Researcher: The target is a DNA-binding MerR transcriptional regulator from Eubacteriales, possibly just one domain of it: MKQYSIRVISEITQFPASTLRYYEKLGLLKGVERDKNGLRIYNEVHLQQLRSIKCFKDCGMSLGEICKFYKYENDLEGNIEEILDLILNSEKELTDRIGEMQEQLLHIQHKVRYYQGIKHAIVHHEKWGRFEDYA

The starting minibinder has 90 residues: MSKKEHAEILKKFLEDMKEAVENGKISSEELFKKLKDLGENGENIDELVRELILMAAEEEDADDALELIDMIIEELEHFIEKEEKAEKEQ

The two are predicted to dock like this:
């Protein structure tokens, strides 16, 4: 199984090395071994765990929610409702953020049209309109 | 005082402490002392957050402690936002 130093896995996952040590202390990373010099050795299982954590984080889950998710997954049948509650809430929060980003995109697209209109007017020796005229 | 208000106060305290360390207004030694006191004696602190504070207090490198403080601030921000949504939906 391929092995990674803390520096290499930090670069691959984009988590700071200190964050990786804290995840180990919190129990989110299990089975981190040490080499003959006492340095941490990570493997493909840890890489997959970190990618999963990053996915949840990017979806808006807090550290506490991520910890709960993995605790619940130890007994899927007993905790399926708690897992669904976490994932459904994450879906809702992500959907809300997508809507906010779409509004931001509409605003910048309006600015693009405005400044394109100004450029056109300058080239043709014309006056340009108001911002609202380029909606 | 509500849980949201306690979280806001804690977040502000941690932000101010981080800024003071970064600007040289308090030393690393003062940082660790304040974190230890907060983690051991702070009231109305969530269990995960308290554990993170105590972990930060046990760091030897101030930069590592500040990174963990950032994680704590992020956790508090998420909690505050969740409480604000709940208030608006009432």
């Amino acid at each position: 199984m391929k092995q990674y130093s803390i520096r290499v896995i930090s670069e691959i996952t984009q988590f700071p090395a200190s964050t990786l040590r804290y995840y180990e202390k919190l129990g989110l990373l299990k089975g981190v071994e040490r080499d003959k010099n006492g340095l941490r050795i990570y493997n493909e299982v840890h890489l997959q765990q970190l990618r999963s954590i990053k996915c949840f984080k990017d979806c808006g889950m807090s550290l506490g929610e991520i910890c709960k998710f993995y605790k619940y997954e130890n007994d899927l049948e007993g905790n399926i409702e708690e897992i669904l509650d976490l994932i459904l809430n994450s879906e809702k929060e992500l959907t809300d953020r997508i809507g906010e980003m779409q509004e931001q995109l509409l605003h910048i697209q309006h600015k693009v049209r405005y400044y394109q209109g100004i450029k056109h007017a300058i080239v043709h020796h014309e006056k340009w309109g108001r911002f609202e005229d380029y909606a | 005082m509500s849980k949201k208000e306690h979280a806001e106060i804690l977040k502000k305290f941690l932000e101010d402490m981080k800024e003071a360390v970064e600007n040289g207004k308090i030393s690393s030694e003062e940082l660790f002392k304040k974190l230890k006191d907060l983690g051991e004696n702070g009231e109305n602190i969530d269990e995960l957050v308290r554990e993170l504070i105590l972990m930060a207090a046990e760091e030897e490198d101030a930069d590592d402690a500040l990174e963990l403080i950032d994680m704590i601030i992020e956790e508090l921000e998420h909690f505050i936002e969740k409480e604000e949504k709940a208030e608006k939906e009432q």

Where do they meet?

Modeller: Binder helices 3 and 4 cover the target's Tyr22, Leu26 and Leu63, with polar contacts to its Arg21, Lys57 and the backbone around Gly60. All structures and outcomes here are computed, not measured.

Researcher: Mutated residues are always the binder's, and their partners the target's. What about aspartate 64 to glutamate, alanine 65 to glutamate and methionine 71 to leucine? Asp64 touches Ser18, pairs with Arg21 and hydrogen-bonds to Tyr22 through its backbone. Ala65 grazes Tyr22, and Met71 rests against it.

Modeller: The predicted effect is negative. Glu64 keeps Ser18 and Arg21, Glu65 has no steady partner, and Leu71 shifts to Leu63. All three let go of Tyr22, as does the binder's Glu59, which may explain the decline.

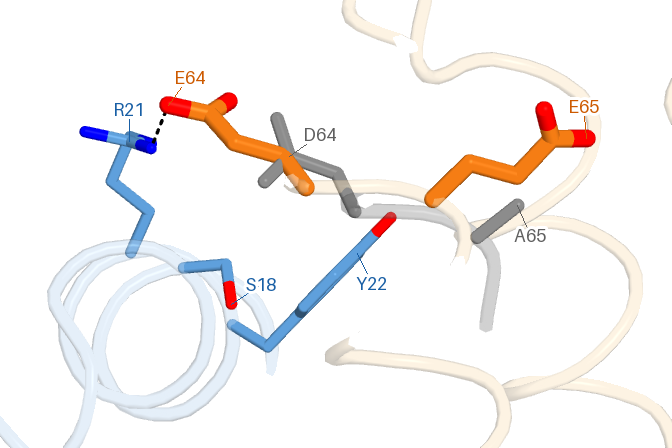
Aspartate 64 to glutamate and alanine 65 to glutamate near target Ser18, Arg21 and Tyr22, with old side chains gray, new ones orange and target residues blue. Only one of the repeated predictions is pictured each time, with dashes for its possible hydrogen bonds; the text follows the consensus of the predictions, so the two can differ.

Researcher: How about leucine 48 to isoleucine, glutamate 74 to glutamine, glutamate 75 to alanine and histidine 78 to glutamine? Leu48 touches Leu63, Glu74 pairs with Lys57, Glu75 hydrogen-bonds to the Leu63 and Gly64 backbone, and His78 to that of Gly60.

Modeller: This is a far poorer predicted binder, with no reliable placement. Gln74 cannot form a salt bridge, nor Ala75 side-chain hydrogen bonds, so lost polar anchors are a plausible cause.

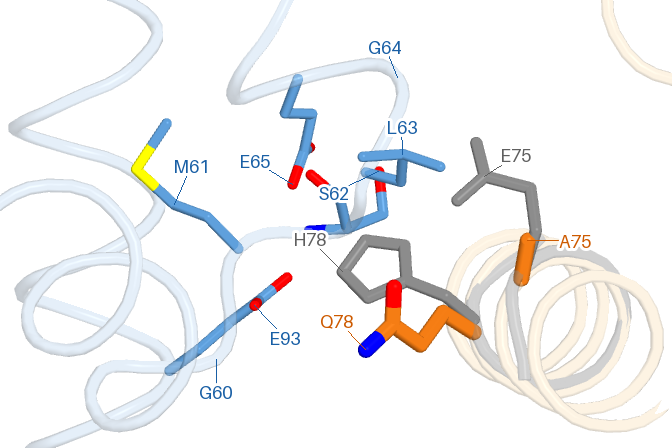
Histidine 78 to glutamine and glutamate 75 to alanine, overlaid on the earlier pose by target Gly60, Leu63 and Gly64.

Researcher: And phenylalanine 13 to leucine, in helix 1, with no steady target contact?

Modeller: The predicted effect is neutral. Leu13 also stays clear of the target, so the starting design stands.

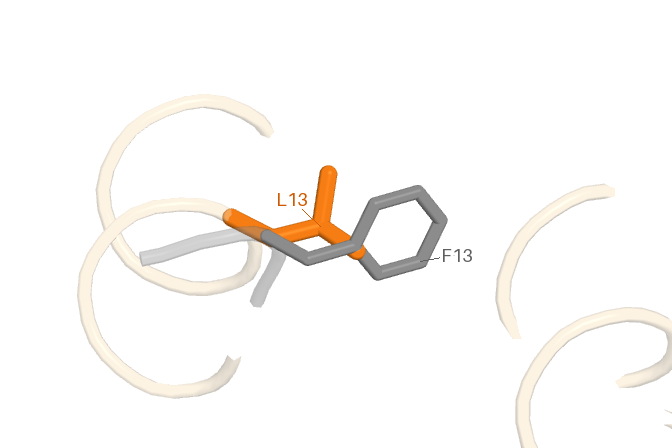
Phenylalanine 13 to leucine, with no target residue close enough to draw.

Researcher: Take leucine 48 to phenylalanine, aspartate 64 to arginine and lysine 82 to arginine. Leu48 meets Leu63, Asp64 pairs with Arg21, and Lys82 just brushes Glu65.

Modeller: The predicted effect is positive, making this the best design so far. Phe48 spreads across Leu63, Gly64 and Cys67. Arg82 forms salt bridges with Glu65 and Glu93 and hydrogen-bonds to the Gly60 backbone. These gains may outweigh Arg64 lying against the like-charged Arg21.

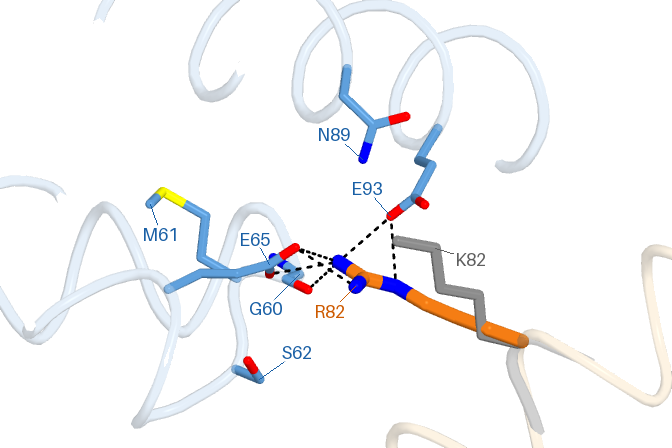
Lysine 82 to arginine near target Gly60, Glu65 and Glu93, with the old binder overlaid on the new pose.

Researcher: From there, what about arginine 64 to aspartate, glutamate 67 to histidine, leucine 68 to glycine and histidine 78 to lysine? Arg64 lies against Arg21, Glu67 touches Ser18 and pairs with Arg21, Leu68 rests on Tyr22, and His78 contacts Gly60 through Ser62.

Modeller: It is a better predicted binder and becomes the best design so far. Asp64 regains its Arg21 salt bridge. His67 nestles against Pro16, Ser18 and Tyr22, hydrogen-bonding to Ser18 and Thr19. Lys78 holds the Gly60 backbone and pairs with Glu93, while Gly68 only grazes Tyr22. Better charge matching probably helps, though no mutation can be credited alone.

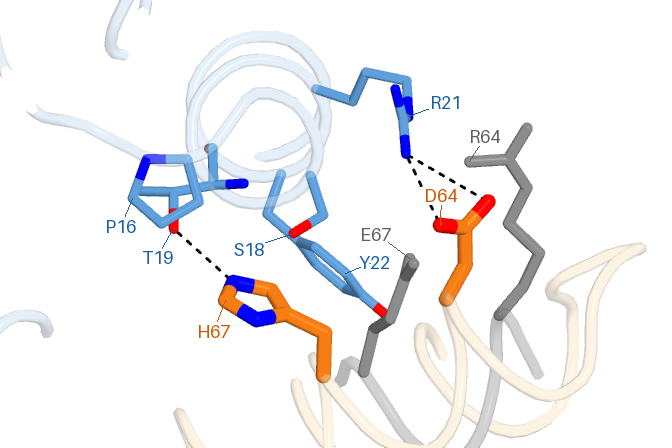
Glutamate 67 to histidine and arginine 64 to aspartate beside target Pro16, Ser18, Thr19, Arg21 and Tyr22.

Researcher: Consider alanine 56 to tyrosine, methionine 71 to valine and lysine 85 to arginine. Ala56 skims Tyr22, Met71 lies on Thr19 and Tyr22, and Lys85 pairs with Glu100.

Modeller: The predicted effect is strongly negative, and the binding geometry is uncertain. Tyr56 might crowd Tyr22, while valine is shorter than methionine and less suited to a helix.

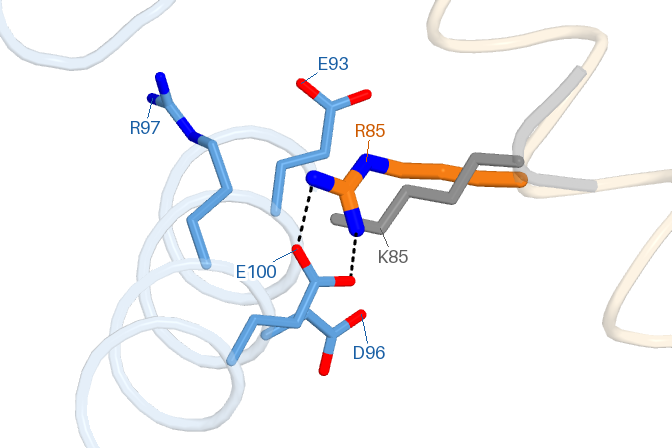
Lysine 85 to arginine near target Asp96, Arg97 and Glu100.

Researcher: What of aspartate 64 to tryptophan, glycine 68 to isoleucine, glutamate 75 to histidine and lysine 78 to tyrosine? Asp64 pairs with Arg21, Gly68 grazes Tyr22, Glu75 hydrogen-bonds to Ser62, Leu63 and Gly64, and Lys78 holds Gly60 and Glu93.

Modeller: That gives a much poorer predicted binder, without a dependable pose. Adding bulk while removing three charges could disrupt both ends of the site.

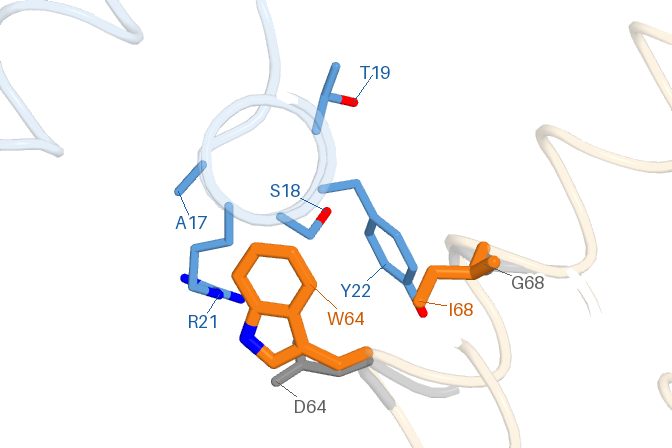
Aspartate 64 to tryptophan and glycine 68 to isoleucine, overlaid on the earlier pose by target Ser18, Arg21 and Tyr22.

Researcher: And methionine 55 to leucine? Met55 sits against Tyr22, Lys25 and Leu26.

Modeller: Predicted binding is essentially unchanged, so Met55 stays. Leucine touches the same residues, suggesting that either hydrophobic side chain fits.

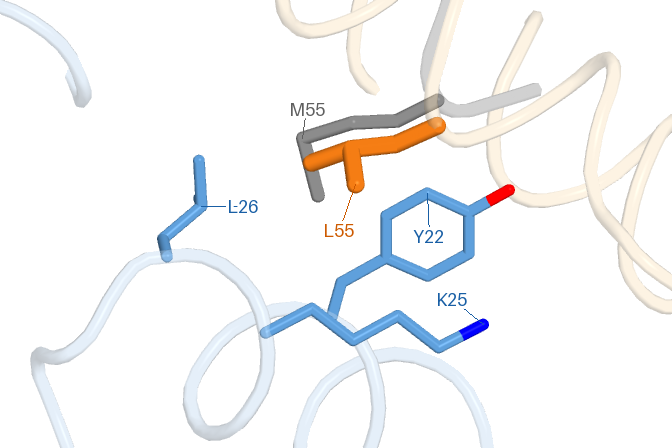
Methionine 55 to leucine against target Tyr22, Lys25 and Leu26.

Researcher: How do methionine 71 to serine, glutamate 74 to aspartate and lysine 78 to arginine fare? Met71 covers Thr19 and Tyr22, Glu74 pairs with Lys57, and Lys78 holds Gly60 and Glu93.

Modeller: The predicted effect is sharply negative, leaving no trustworthy arrangement. Charges are preserved, but serine offers little hydrophobic surface, and aspartate may fall short of Lys57.

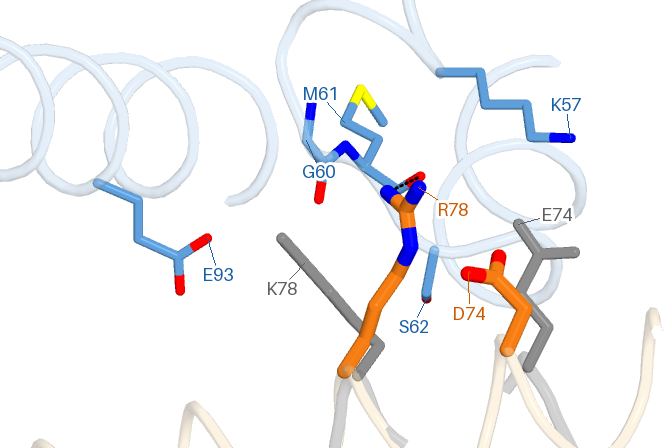
Lysine 78 to arginine and glutamate 74 to aspartate near target Lys57, Gly60 and Glu93.

Researcher: Another variant has phenylalanine 48 to aspartate, glutamate 59 to phenylalanine, aspartate 64 to glutamate and glycine 68 to phenylalanine. Phe48 covers Leu26, Leu63, Gly64 and Cys67. Glu59 hydrogen-bonds to Tyr22 and pairs with Lys25, Asp64 pairs with Arg21, and Gly68 skims Tyr22.

Modeller: It is a far poorer predicted binder whose position is unclear. Asp48 would put charge on a hydrophobic patch, and Phe59 cannot make glutamate's polar bonds. Either could contribute.

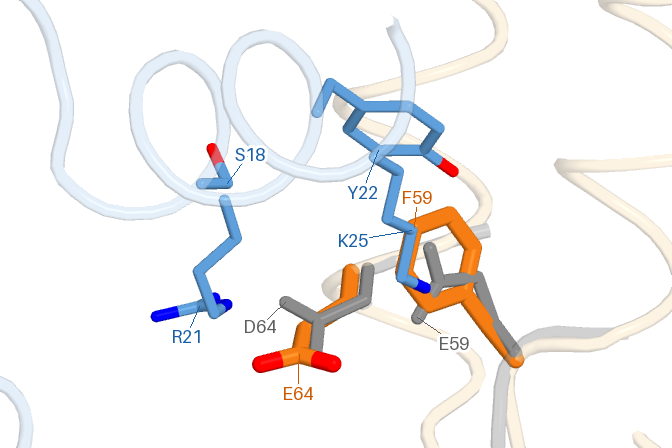
Aspartate 64 to glutamate and glutamate 59 to phenylalanine, overlaid on the earlier pose by target Arg21, Tyr22 and Lys25.

Researcher: What about phenylalanine 48 to valine, leucine 52 to valine, arginine 82 to histidine and glutamate 89 to lysine? Phe48 and Leu52 share Leu26 and Leu63, Arg82 holds Gly60, Glu65 and Glu93, and Glu89 sits near the like-charged Asp96.

Modeller: The predicted effect is large and negative. Val48 keeps only Leu63 and Cys67, Val52 scarcely reaches the target, and His82 loses arginine's bonds. Lys89 pairs with Asp96 but approaches Lys92. Thinner packing and lost salt bridges are the likely costs.

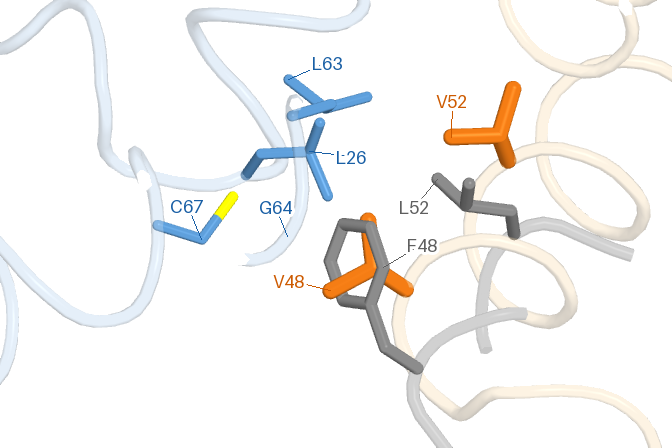
Phenylalanine 48 to valine and leucine 52 to valine by target Leu26, Leu63, Gly64 and Cys67.

Researcher: Suppose we take lysine 33 to glutamate, lysine 78 to histidine, arginine 82 to lysine and glutamate 89 to alanine. Lys33 has no steady partner, Lys78 and Arg82 share Gly60 and Glu93, and Glu89 neighbours Asp96.

Modeller: The predicted effect is neutral, so none is kept. Glu33 and Ala89 make no lasting contact, and His78 rests on Ser62. The Gly60 hydrogen bonds disappear, but Lys82 still pairs with Glu65 and Glu93, which may suffice with the Asp96 repulsion gone.

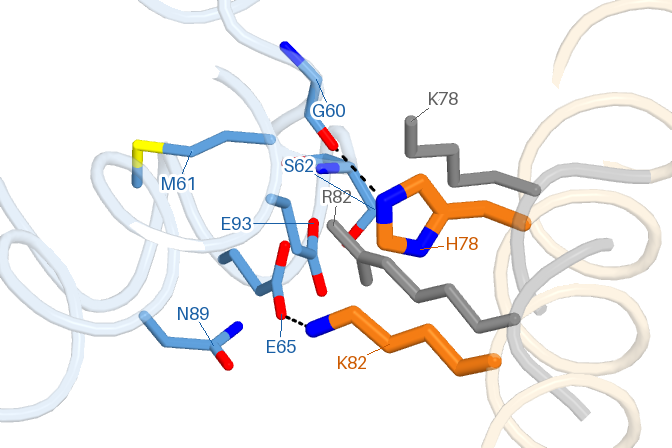
Arginine 82 to lysine and lysine 78 to histidine near target Gly60, Ser62, Glu65 and Glu93.

Researcher: And lysine 85 to glutamate alone? Lys85 pairs with Glu100.

Modeller: It is neither a better nor a poorer predicted binder, and Lys85 remains. Glu85 has no steady partner, so that outlying salt bridge appears dispensable.

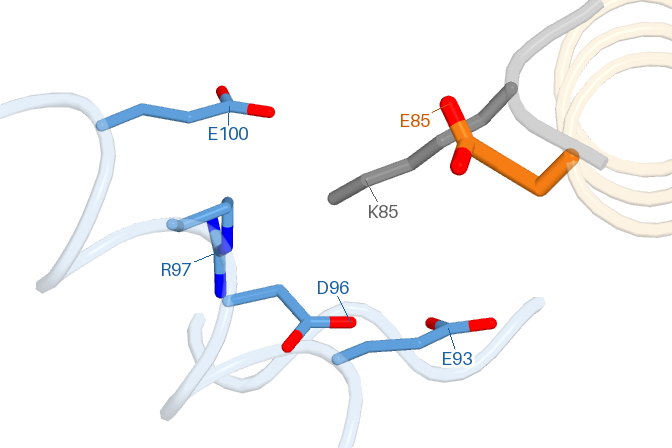
Lysine 85 to glutamate near target Asp96, Arg97 and Glu100.

Researcher: How about glutamate 74 to arginine, lysine 78 to arginine and glutamate 89 to aspartate? Glu74 pairs with Lys57, Lys78 holds Gly60 and Glu93, and Glu89 is near Asp96.

Modeller: This variant is a poorer predicted binder. Arg78 keeps both partners and Asp89 loses touch with the target. Arg74 puts a positive charge beside Lys57, the most plausible cause.

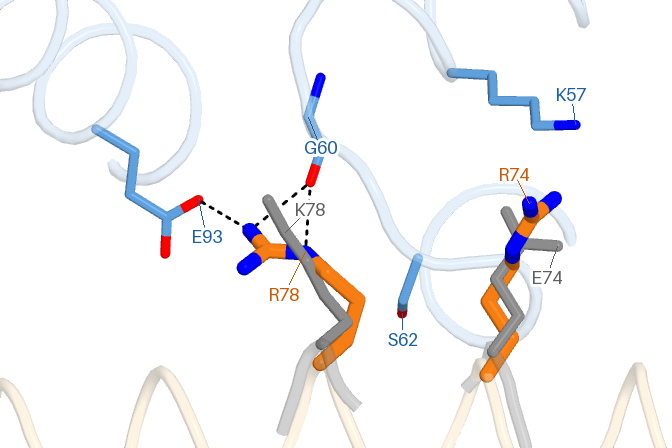
Lysine 78 to arginine and glutamate 74 to arginine near target Lys57, Gly60 and Glu93.

Researcher: What does phenylalanine 48 to leucine do alone? Phe48 spans Leu26, Leu63, Gly64 and Cys67.

Modeller: Predicted binding holds about level, and Phe48 stays. Leu48 touches only Leu63, while the binder's Met71 picks up Tyr23. The ring's wider coverage seems optional.

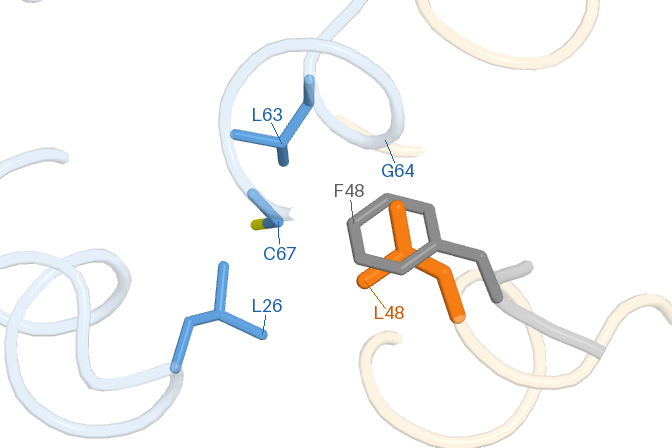
Phenylalanine 48 to leucine by target Leu26, Leu63, Gly64 and Cys67.

Researcher: And aspartate 64 to methionine? Asp64 has its Arg21 salt bridge and backbone hydrogen bond to Tyr22.

Modeller: The predicted effect is positive, giving a new best design so far. Met64 keeps the backbone bond and lies along Ser18, Arg21 and Tyr22. Its flexible, nonpolar side chain apparently gains more through packing than the salt bridge provided.

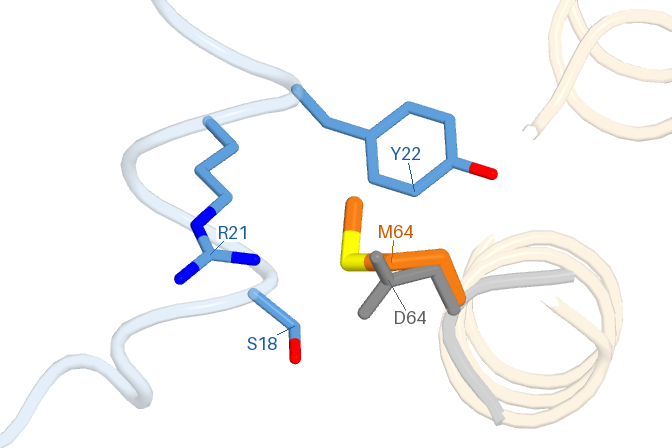
Aspartate 64 to methionine against target Ser18, Arg21 and Tyr22.

Researcher: On that design, what about phenylalanine 48 to methionine, leucine 52 to phenylalanine and methionine 71 to glutamine? Phe48 spans Leu26, Leu63, Gly64 and Cys67, Leu52 touches Leu26, and Met71 touches Tyr22.

Modeller: The result is a much poorer predicted binder. Met48 touches only Gly64, Phe52 meets Leu26 and Gly64, and Gln71 meets Tyr22 and Leu63. The binder's Glu59 and Met64 lose their hydrogen bonds to Tyr22, suggesting that the repacking unsettles that end.

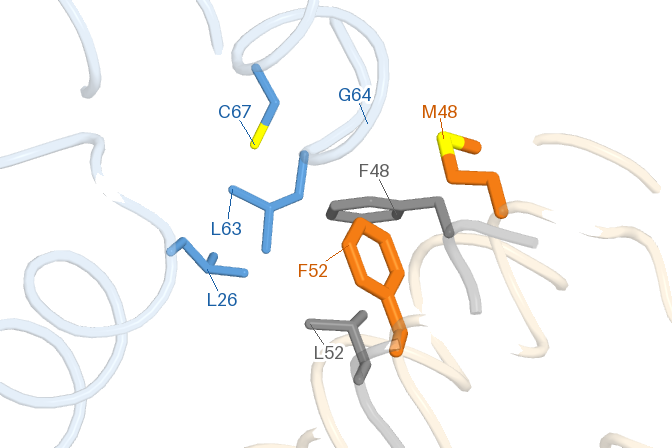
Phenylalanine 48 to methionine and leucine 52 to phenylalanine by target Leu26, Leu63, Gly64 and Cys67.

Researcher: Which design is best overall?

Modeller: The one that introduces Met64, a far better predicted binder than the start, with a confidently modelled interface. It also carries Phe48, His67, Gly68, Lys78 and Arg82: MSKKEHAEILKKFLEDMKEAVENGKISSEELFKKLKDLGENGENIDEFVRELILMAAEEEDADMALHGIDMIIEELEKFIEREEKAEKEQ

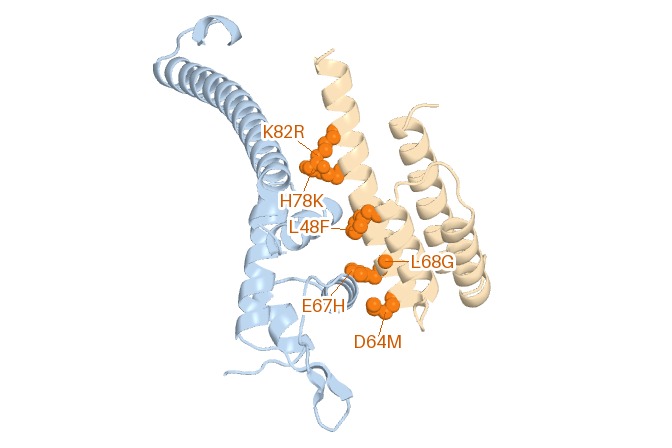
The final complex, with the target pale blue, the binder pale orange and side chains that differ from the start as orange spheres.

Researcher: What does this target want from a binder?

Modeller: The predictions favor hydrophobic cover over the target's Tyr22, Leu26 and Leu63, supplied by binder phenylalanine or leucine at 48, leucine at 52, methionine or leucine at 55, and methionine at 64 and 71. Around that core, they favor binder Glu59 for Tyr22 and Lys25, His67 for Thr19, Glu74 for Lys57, and Glu75 for Ser62 and the adjoining backbone. Positive side chains at binder 78 and 82 suit the target's Glu93, with 82 also reaching Glu65.

They disfavor small or charged residues on the hydrophobic patch, a positive charge facing the target's Lys57, and losing hydrogen bonds to its Tyr22. Every variant replacing binder Met71 or Glu75 is a poorer predicted binder too, but all these warnings come from combined mutations, so individual blame remains uncertain.